Student: The target is a DUF6958 family protein from Fodinicola: MRHPAEPEDLDGAVQCLHPDPAKSAPMLDRRLYDLTRAAILDAVPTNGSGLLTASLRTEVARRVPAQAYATVSVGWCTTLVRLDLQARGLLLRVPTEGMPRLLRRPRPRR

The starting minibinder is: MEFTFSTKKGFMRKFDRLSADSDLDLDFVQVQEPGNRLTVVLEARDSSGKEYFYEIRYDPDAKRDIELA

Modelled complex:
């Protein structure tokens, strides 16, 4: 089943998706989703060995002001949106001997 | 491992600490939101491939924060 690349707006929130249909994820405020999504897509390379999944939170925290995460933590948002983007096919989990890494699809040309 | 927090701030701080651990790869397994409570089950995998399960609860009626191994 294919999911749209862009989330549906559910009255100012996003129902985050999970790549495993037997698993679930919570809703996230749309502004936090958008900030976190943009940071993830900026941080994750399109080629090479990929970004260590465990490093993603740090990369998001470097790109988004800490004040955005005052009530909902950066760790929470990063994990939710990473899994959502995997479910939408925008992030790829790369199999490795060690910790998994992430690559993203290149942005389409305009 | 099981954790219960009486505040959302404590709950979120636990997630932040787990997500900051460079040796852990986190995945949501289950989310339940009954009433004003929240329960999250996480699967974590370390660099050796060992799996851990964390159940983290936010319960505003909890008498105190609880950690069970």
């Amino acid at each position: 089943m294919r999911h749209p690349a862009e989330p549906e707006d559910l009255d100012g929130a996003v129902q985050c998706l999970h790549p495993d249909p037997a698993k679930s994820a919570p809703m996230l405020d749309r502004r936090l989703y958008d900030l976190t999504r943009a940071a993830i897509l900026d941080a994750v390379p399109t080629n090479g060995s990929g970004l260590l999944t465990a490093s993603l939170r740090t990369e998001v925290a470097r790109r988004v002001p800490a004040q955005a995460y005052a009530t909902v933590s950066v760790g929470w948002c990063t994990t939710l949106v990473r899994l959502d983007l995997q479910a939408r096919g925008l992030l790829l989990r790369v199999p490795t001997e060690g910790m998994p890494r992430l690559l993203r699809r290149p942005r389409p040309r305009r | 491992m099981e954790f219960t927090f009486s505040t959302k701030k404590g709950f979120m701080r636990k997630f932040d600490r787990l997500s900051a651990d460079s040796d852990l790869d986190l995945d949501f397994v289950q989310v339940q939101e009954p009433g004003n409570r929240l329960t999250v089950v996480l699967e974590a995998r370390d660099s050796s491939g060992k799996e851990y399960f964390y159940e983290i609860r936010y319960d505003p009626d909890a008498k105190r924060d609880i950690e069970l191994a």

Tutor: All structures and binding outcomes here are computed predictions, not measurements.

Student: The first mutant has binder swaps D16E, D21E, E33L and L38Q. D16 salt-bridges target R57, L38 contacts target W76, and D21 and E33 graze target A54 and P26, respectively. Which direction does predicted binding move?

Tutor: Downward, so the starting design stays. No reliable complex emerges. Longer glutamate may misplace the charge, or polar glutamine may suit the target's tryptophan poorly.

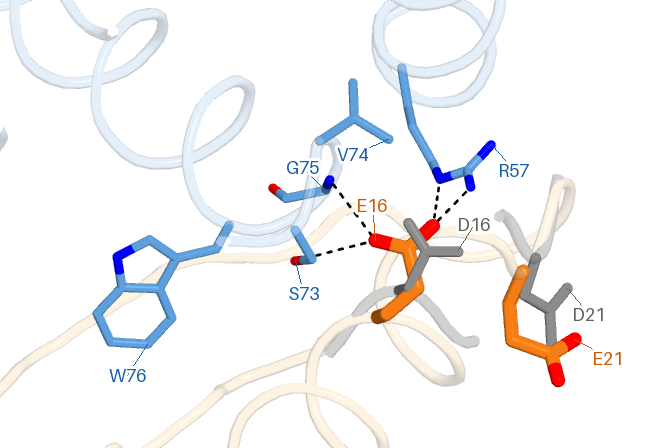
D16E and D21E with target R57, S73 and G75, showing old side chains in gray, new in orange and target residues in blue. Each close-up shows one of several predicted models, with close polar atoms joined by dashes; the text counts only contacts that most of the models share.

Student: Binder F11 touches target W76, while F28 nestles against target W76, T79, L80 and L83. Would F11G with F28L help or hurt?

Tutor: Hurt, badly, in the prediction. The binding position is uncertain, but glycine may loosen the first helix while both swaps remove hydrophobic bulk.

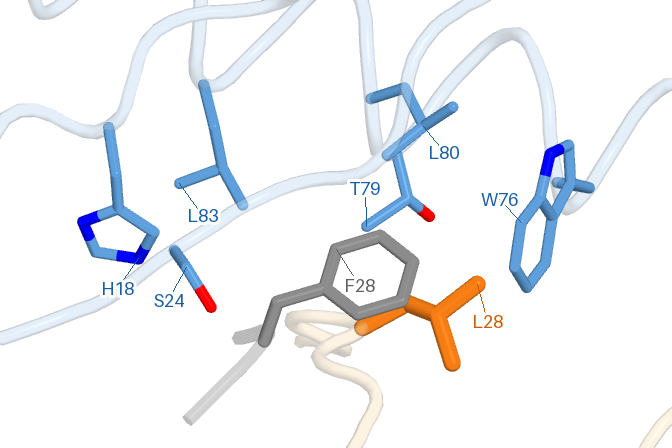
F28L, laid onto the earlier pose, with target W76, T79, L80 and L83.

Student: Binder S19 rests against target G75, and E33 grazes target P26. Sort S19A with E33R: stronger, weaker or unchanged?

Tutor: Stronger, as modelled, making this the best design so far. Both positions keep their contacts, binder D25 gains target T53 and M99, and binder S47 eases off M99. Alanine may help by favoring the helix while staying small.

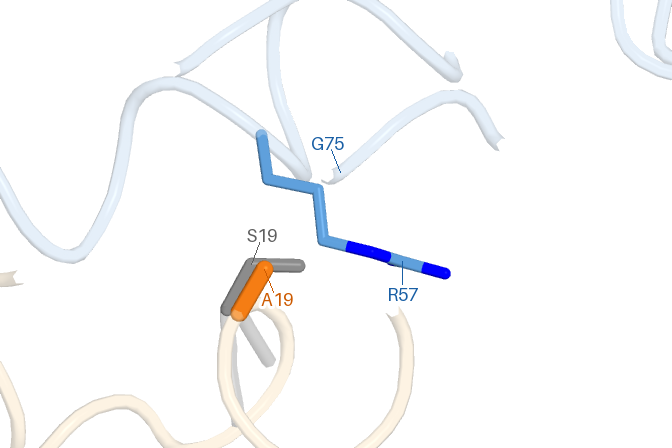
S19A with target R57 and G75.

Student: Binder D25 salt-bridges target R82 and R93, and L26's backbone hydrogen-bonds to that R82. Say we add D25N and L26F: gain, loss or no real change?

Tutor: A large predicted loss, with no dependable docking. Removing the charge that pairs with those arginines is a plausible cause, though phenylalanine's bulk may contribute.

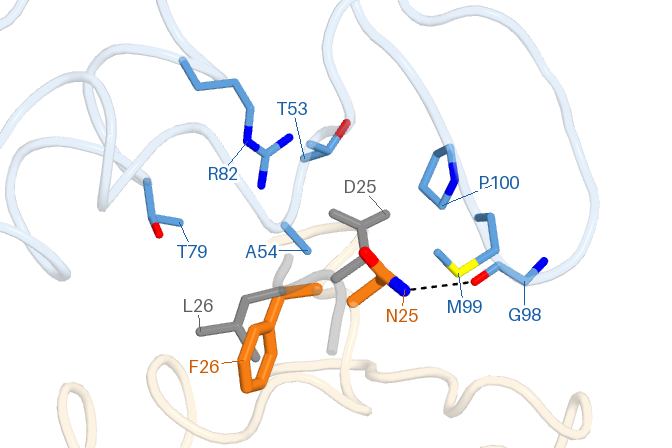
D25N and L26F with target T53, R82, M99 and P100.

Student: Binder F15 contacts target G75, W76 and T79, and A19 meets G75 too. V29 and L38 skim target K23 and W76. Is binding better with F15L, A19T, V29L and L38V?

Tutor: No, it is predicted to be worse. L29 reaches target H18, W76 and L83, but L15 keeps only W76, V38 has no stable contact, and binder D27 loses target H18 and K23. The new packing may not repay those losses.

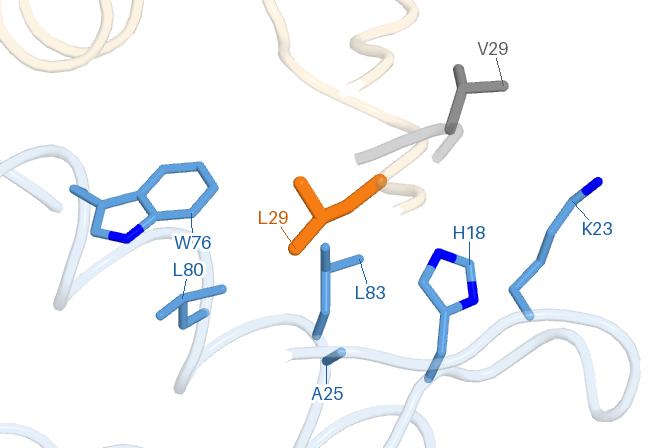
V29L with target H18, K23, W76 and L83.

Student: Binder D16 pairs with target R57, F28 covers the hydrophobic patch, R33 brushes target P26, and R45 lies near target R93. Should D16S, F28N, R33L and R45K together count as a gain of binding?

Tutor: No, expected binding falls sharply, and the complex is unresolved. Losing both a salt bridge and a hydrophobic anchor could explain it.

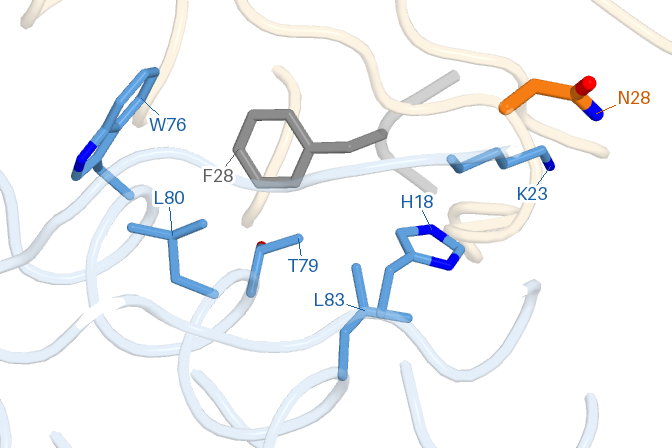
F28N, laid onto the earlier pose, with target W76, T79, L80 and L83.

Student: In the binder's loops, R33 brushes target P26, and S47 skims target G98 and M99. Which way does binding move with R33W and S47T?

Tutor: Downward, by prediction. W33 settles against target P26 and T47 stays marginal, so the contacts don't explain the decline.

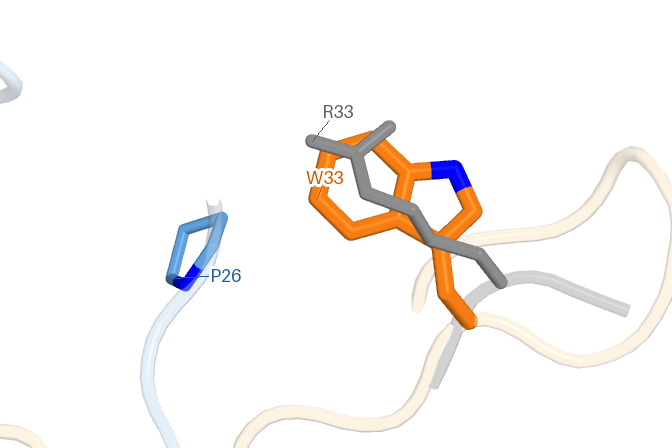
R33W with target P26.

Student: Binder D23 grazes target M99, and F28 sits against the patch around target L80. Would D23K with F28H help or hurt?

Tutor: Hurt greatly, as computed, leaving no trustworthy arrangement. Histidine may be too polar for that patch, and lysine adds positive charge toward an arginine-rich surface.

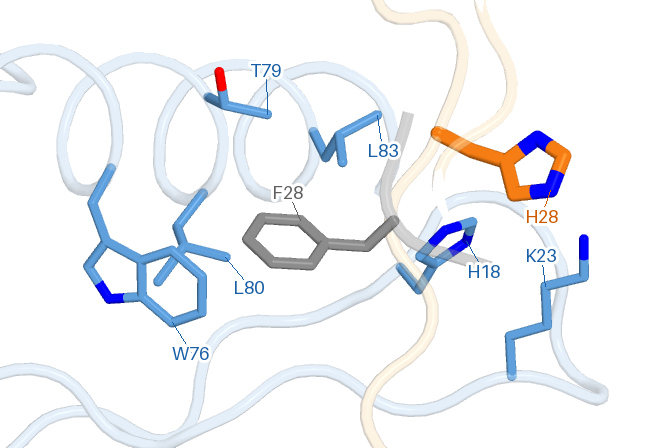
F28H with target W76, T79, L80 and L83.

Student: Binder V29 skims target K23, and R45 is near the like-charged target R93. Where do V29K and R45A fall: stronger, weaker or unchanged?

Tutor: Much weaker in the prediction, with no clear placement. Lysine beside target K23 may introduce more repulsion than removing the arginine relieves.

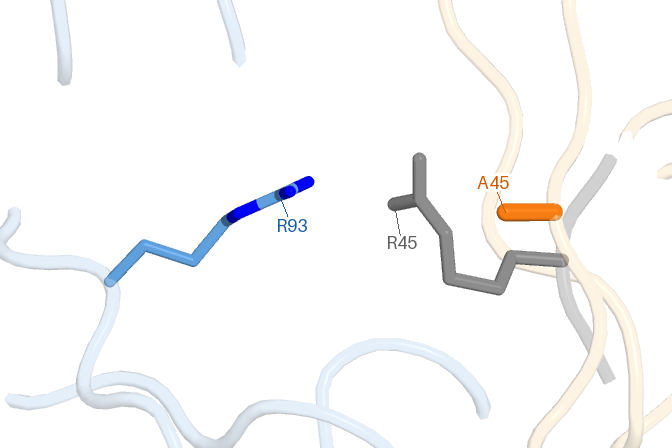
R45A with target R93.

Student: Binder F3, S6 and A69 have no lasting target contacts, while F28 covers the hydrophobic patch. Say we introduce F3Y, S6R, F28I and A69Q: gain, loss or neither?

Tutor: A predicted gain, and the new best design so far. I28 keeps the backbone hydrogen bond to target H18 and contacts T79, L80 and L83, though not W76. The other swaps stay off the interface, and binder M12 gains a backbone hydrogen bond to target S73. Isoleucine is hydrophobic and favors strands, which may suit this strand position, but its contribution isn't isolated.

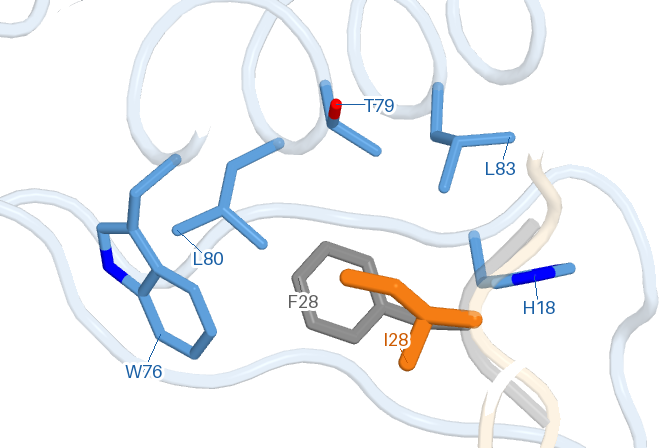
F28I with target H18, T79, L80 and L83.

Student: Neither binder K8 nor Q30 holds onto the target. Is binding better with K8F and Q30K?

Tutor: Yes, better as modelled, so both carry forward. F8 now leans on target T71, while K30 stays uninvolved. The ring plausibly extends the first helix's contact surface.

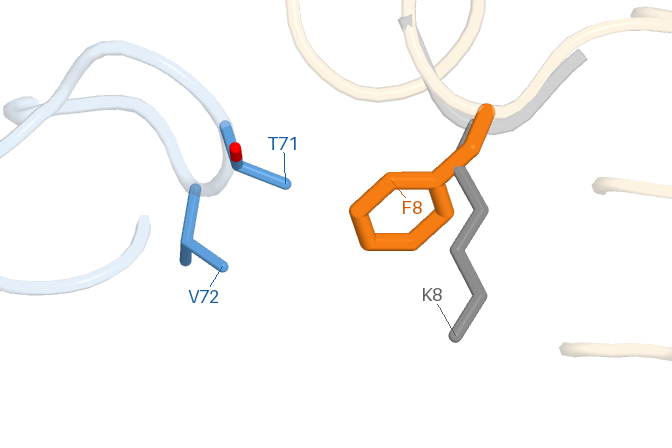
K8F with target T71 and V72.

Student: Binder M12 lies against target V72, S73 and W76, and R45 now grazes target M99. Is M12P with R45H a gain-of-binding mutant?

Tutor: No, predicted binding drops steeply, without a credible complex. Proline probably disrupts the helix as well as removing methionine's packing.

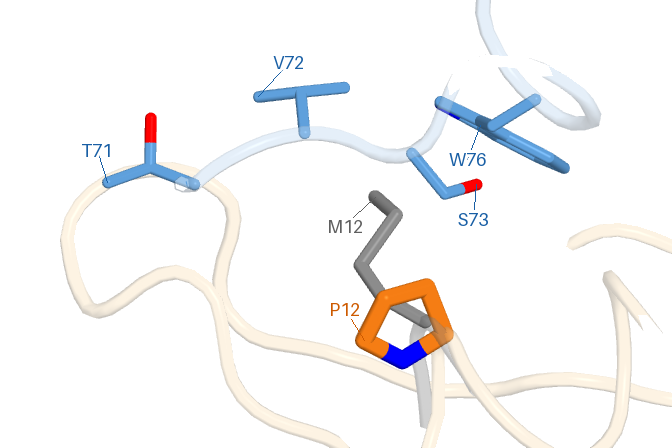
M12P with target V72, S73 and W76.

Student: Binder A19 and A20 touch target G75 and R57, respectively. Which direction does binding take with A19R and A20T?

Tutor: Downward, in the model. Both positions lose their contacts, and binder F15 leaves target G75 and T79, although binder D23 gains a salt bridge to target R57. Larger side chains may keep the helix from sitting close.

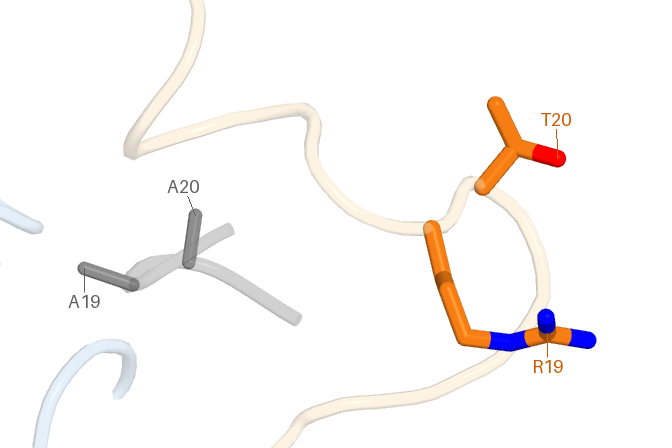
A19R and A20T, with the old binder laid onto the new pose.

Student: Binder F15 contacts target G75, W76 and T79, while R45 brushes target M99. Would F15I with R45T help or hurt?

Tutor: Help, by prediction, giving a new best design so far. I15 touches only target W76, and T45 still brushes M99. Binder I28 gains target W76 as binder F11 loses it, and binder D25 regains a salt bridge to target R82. Repacking around the tryptophan, or less positive charge near the target's arginines, could be responsible.

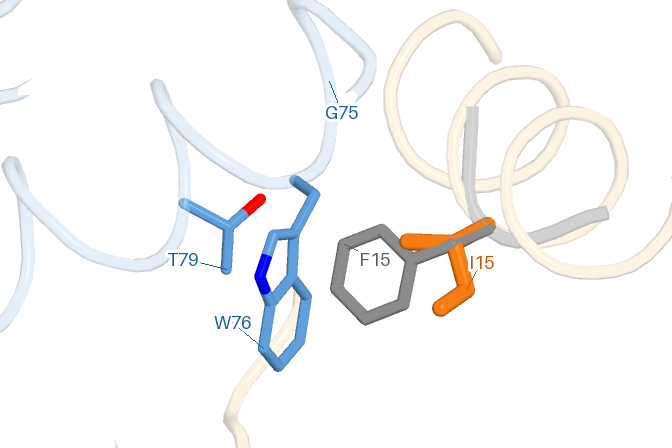
F15I with target G75, W76 and T79.

Student: Binder V29 skims target K23, and F53 has no regular contact. How would you sort V29F with F53E: stronger, weaker or unchanged?

Tutor: Weaker, as computed. F29 presses against target K23, which also pairs with binder E43, but binder D25 loses its bridge to target R82. That trade may be unfavorable, or F53E may destabilize the binder's fold.

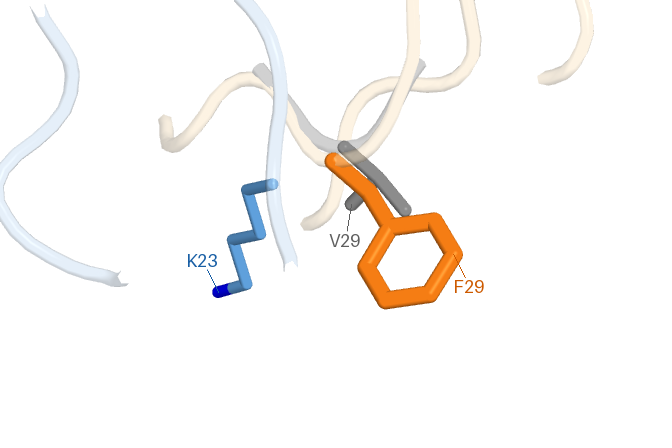
V29F with target K23.

Student: Binder D21 grazes target A54, and V29 is again beside target K23. Say we combine D21N with V29F: gain, loss or no real change?

Tutor: A predicted loss. N21 stays marginal, F29 meets target K23, and binder D25 again loses its bridge to target R82. The repetition casts suspicion on V29F, though it never appears alone.

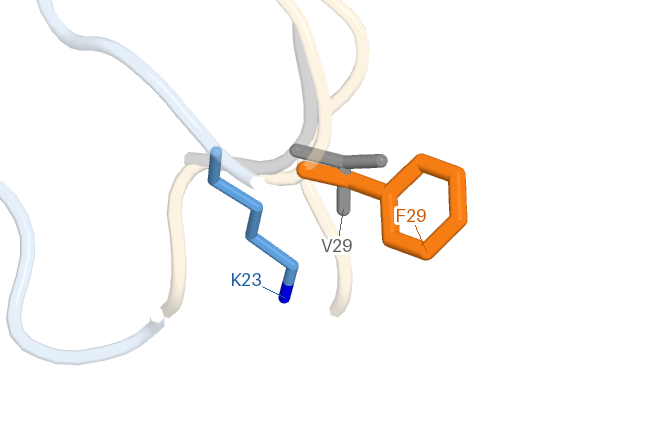
V29F beside target K23.

Student: Binder D16 salt-bridges target R57, touches S73 and hydrogen-bonds to the backbone of G75. Binder D46 brushes target M99. Should D16Q with D46M be considered a gain of binding?

Tutor: No, a large loss is predicted, with no settled binding position. Glutamine is neutral and longer, so it probably cannot reproduce aspartate's interactions.

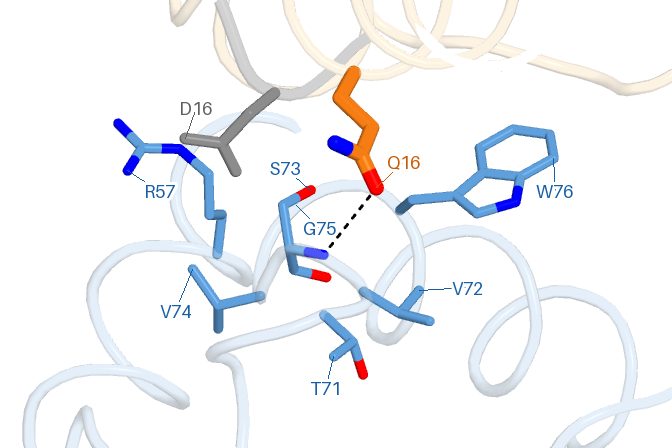
D16Q with target R57, S73 and G75.

Student: Which design is best overall?

Tutor: The one carrying F3Y, S6R, K8F, F15I, S19A, F28I, Q30K, E33R, R45T and A69Q. It is predicted to bind far better than the start, with a confidently modelled interface.

Its sequence is: MEYTFRTFKGFMRKIDRLAADSDLDLDIVKVQRPGNRLTVVLEATDSSGKEYFYEIRYDPDAKRDIELQ

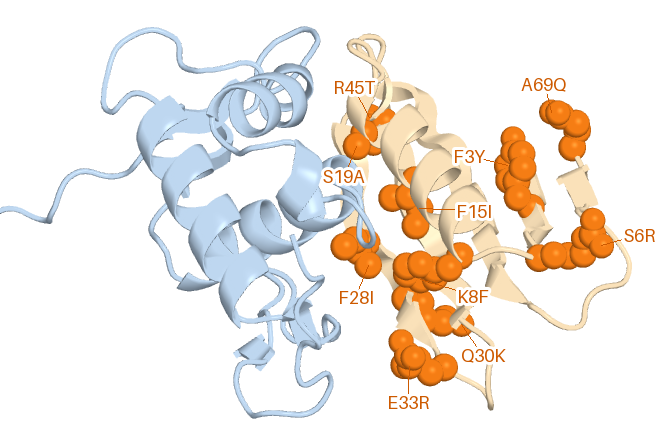
The final complex, with the target pale blue, the binder pale orange and side chains that differ from the start as orange spheres.

Student: What does this target want from a binder?

Tutor: The swaps come in groups, so individual preferences are inferences. The predictions favor aspartate at binder positions 16 and 25, the first facing target R57 and the second target R82 and R93. Binder D27 engages target H18 and K23, while the backbones of binder L26 and I28 hydrogen-bond to target R82 and H18.

They also favor hydrophobic side chains around target W76, supplied by binder M12, I15, I28 and V40, with F8 extending the surface to target T71. Small alanines at binder positions 19 and 20 appear to let the helix sit close.

On the binder, the predictions argue against lengthening or neutralizing D16, neutralizing D25, polar residues at 28, larger or positive residues at 29, bulk at 19 and 20, and glycine or proline in the contacting helix.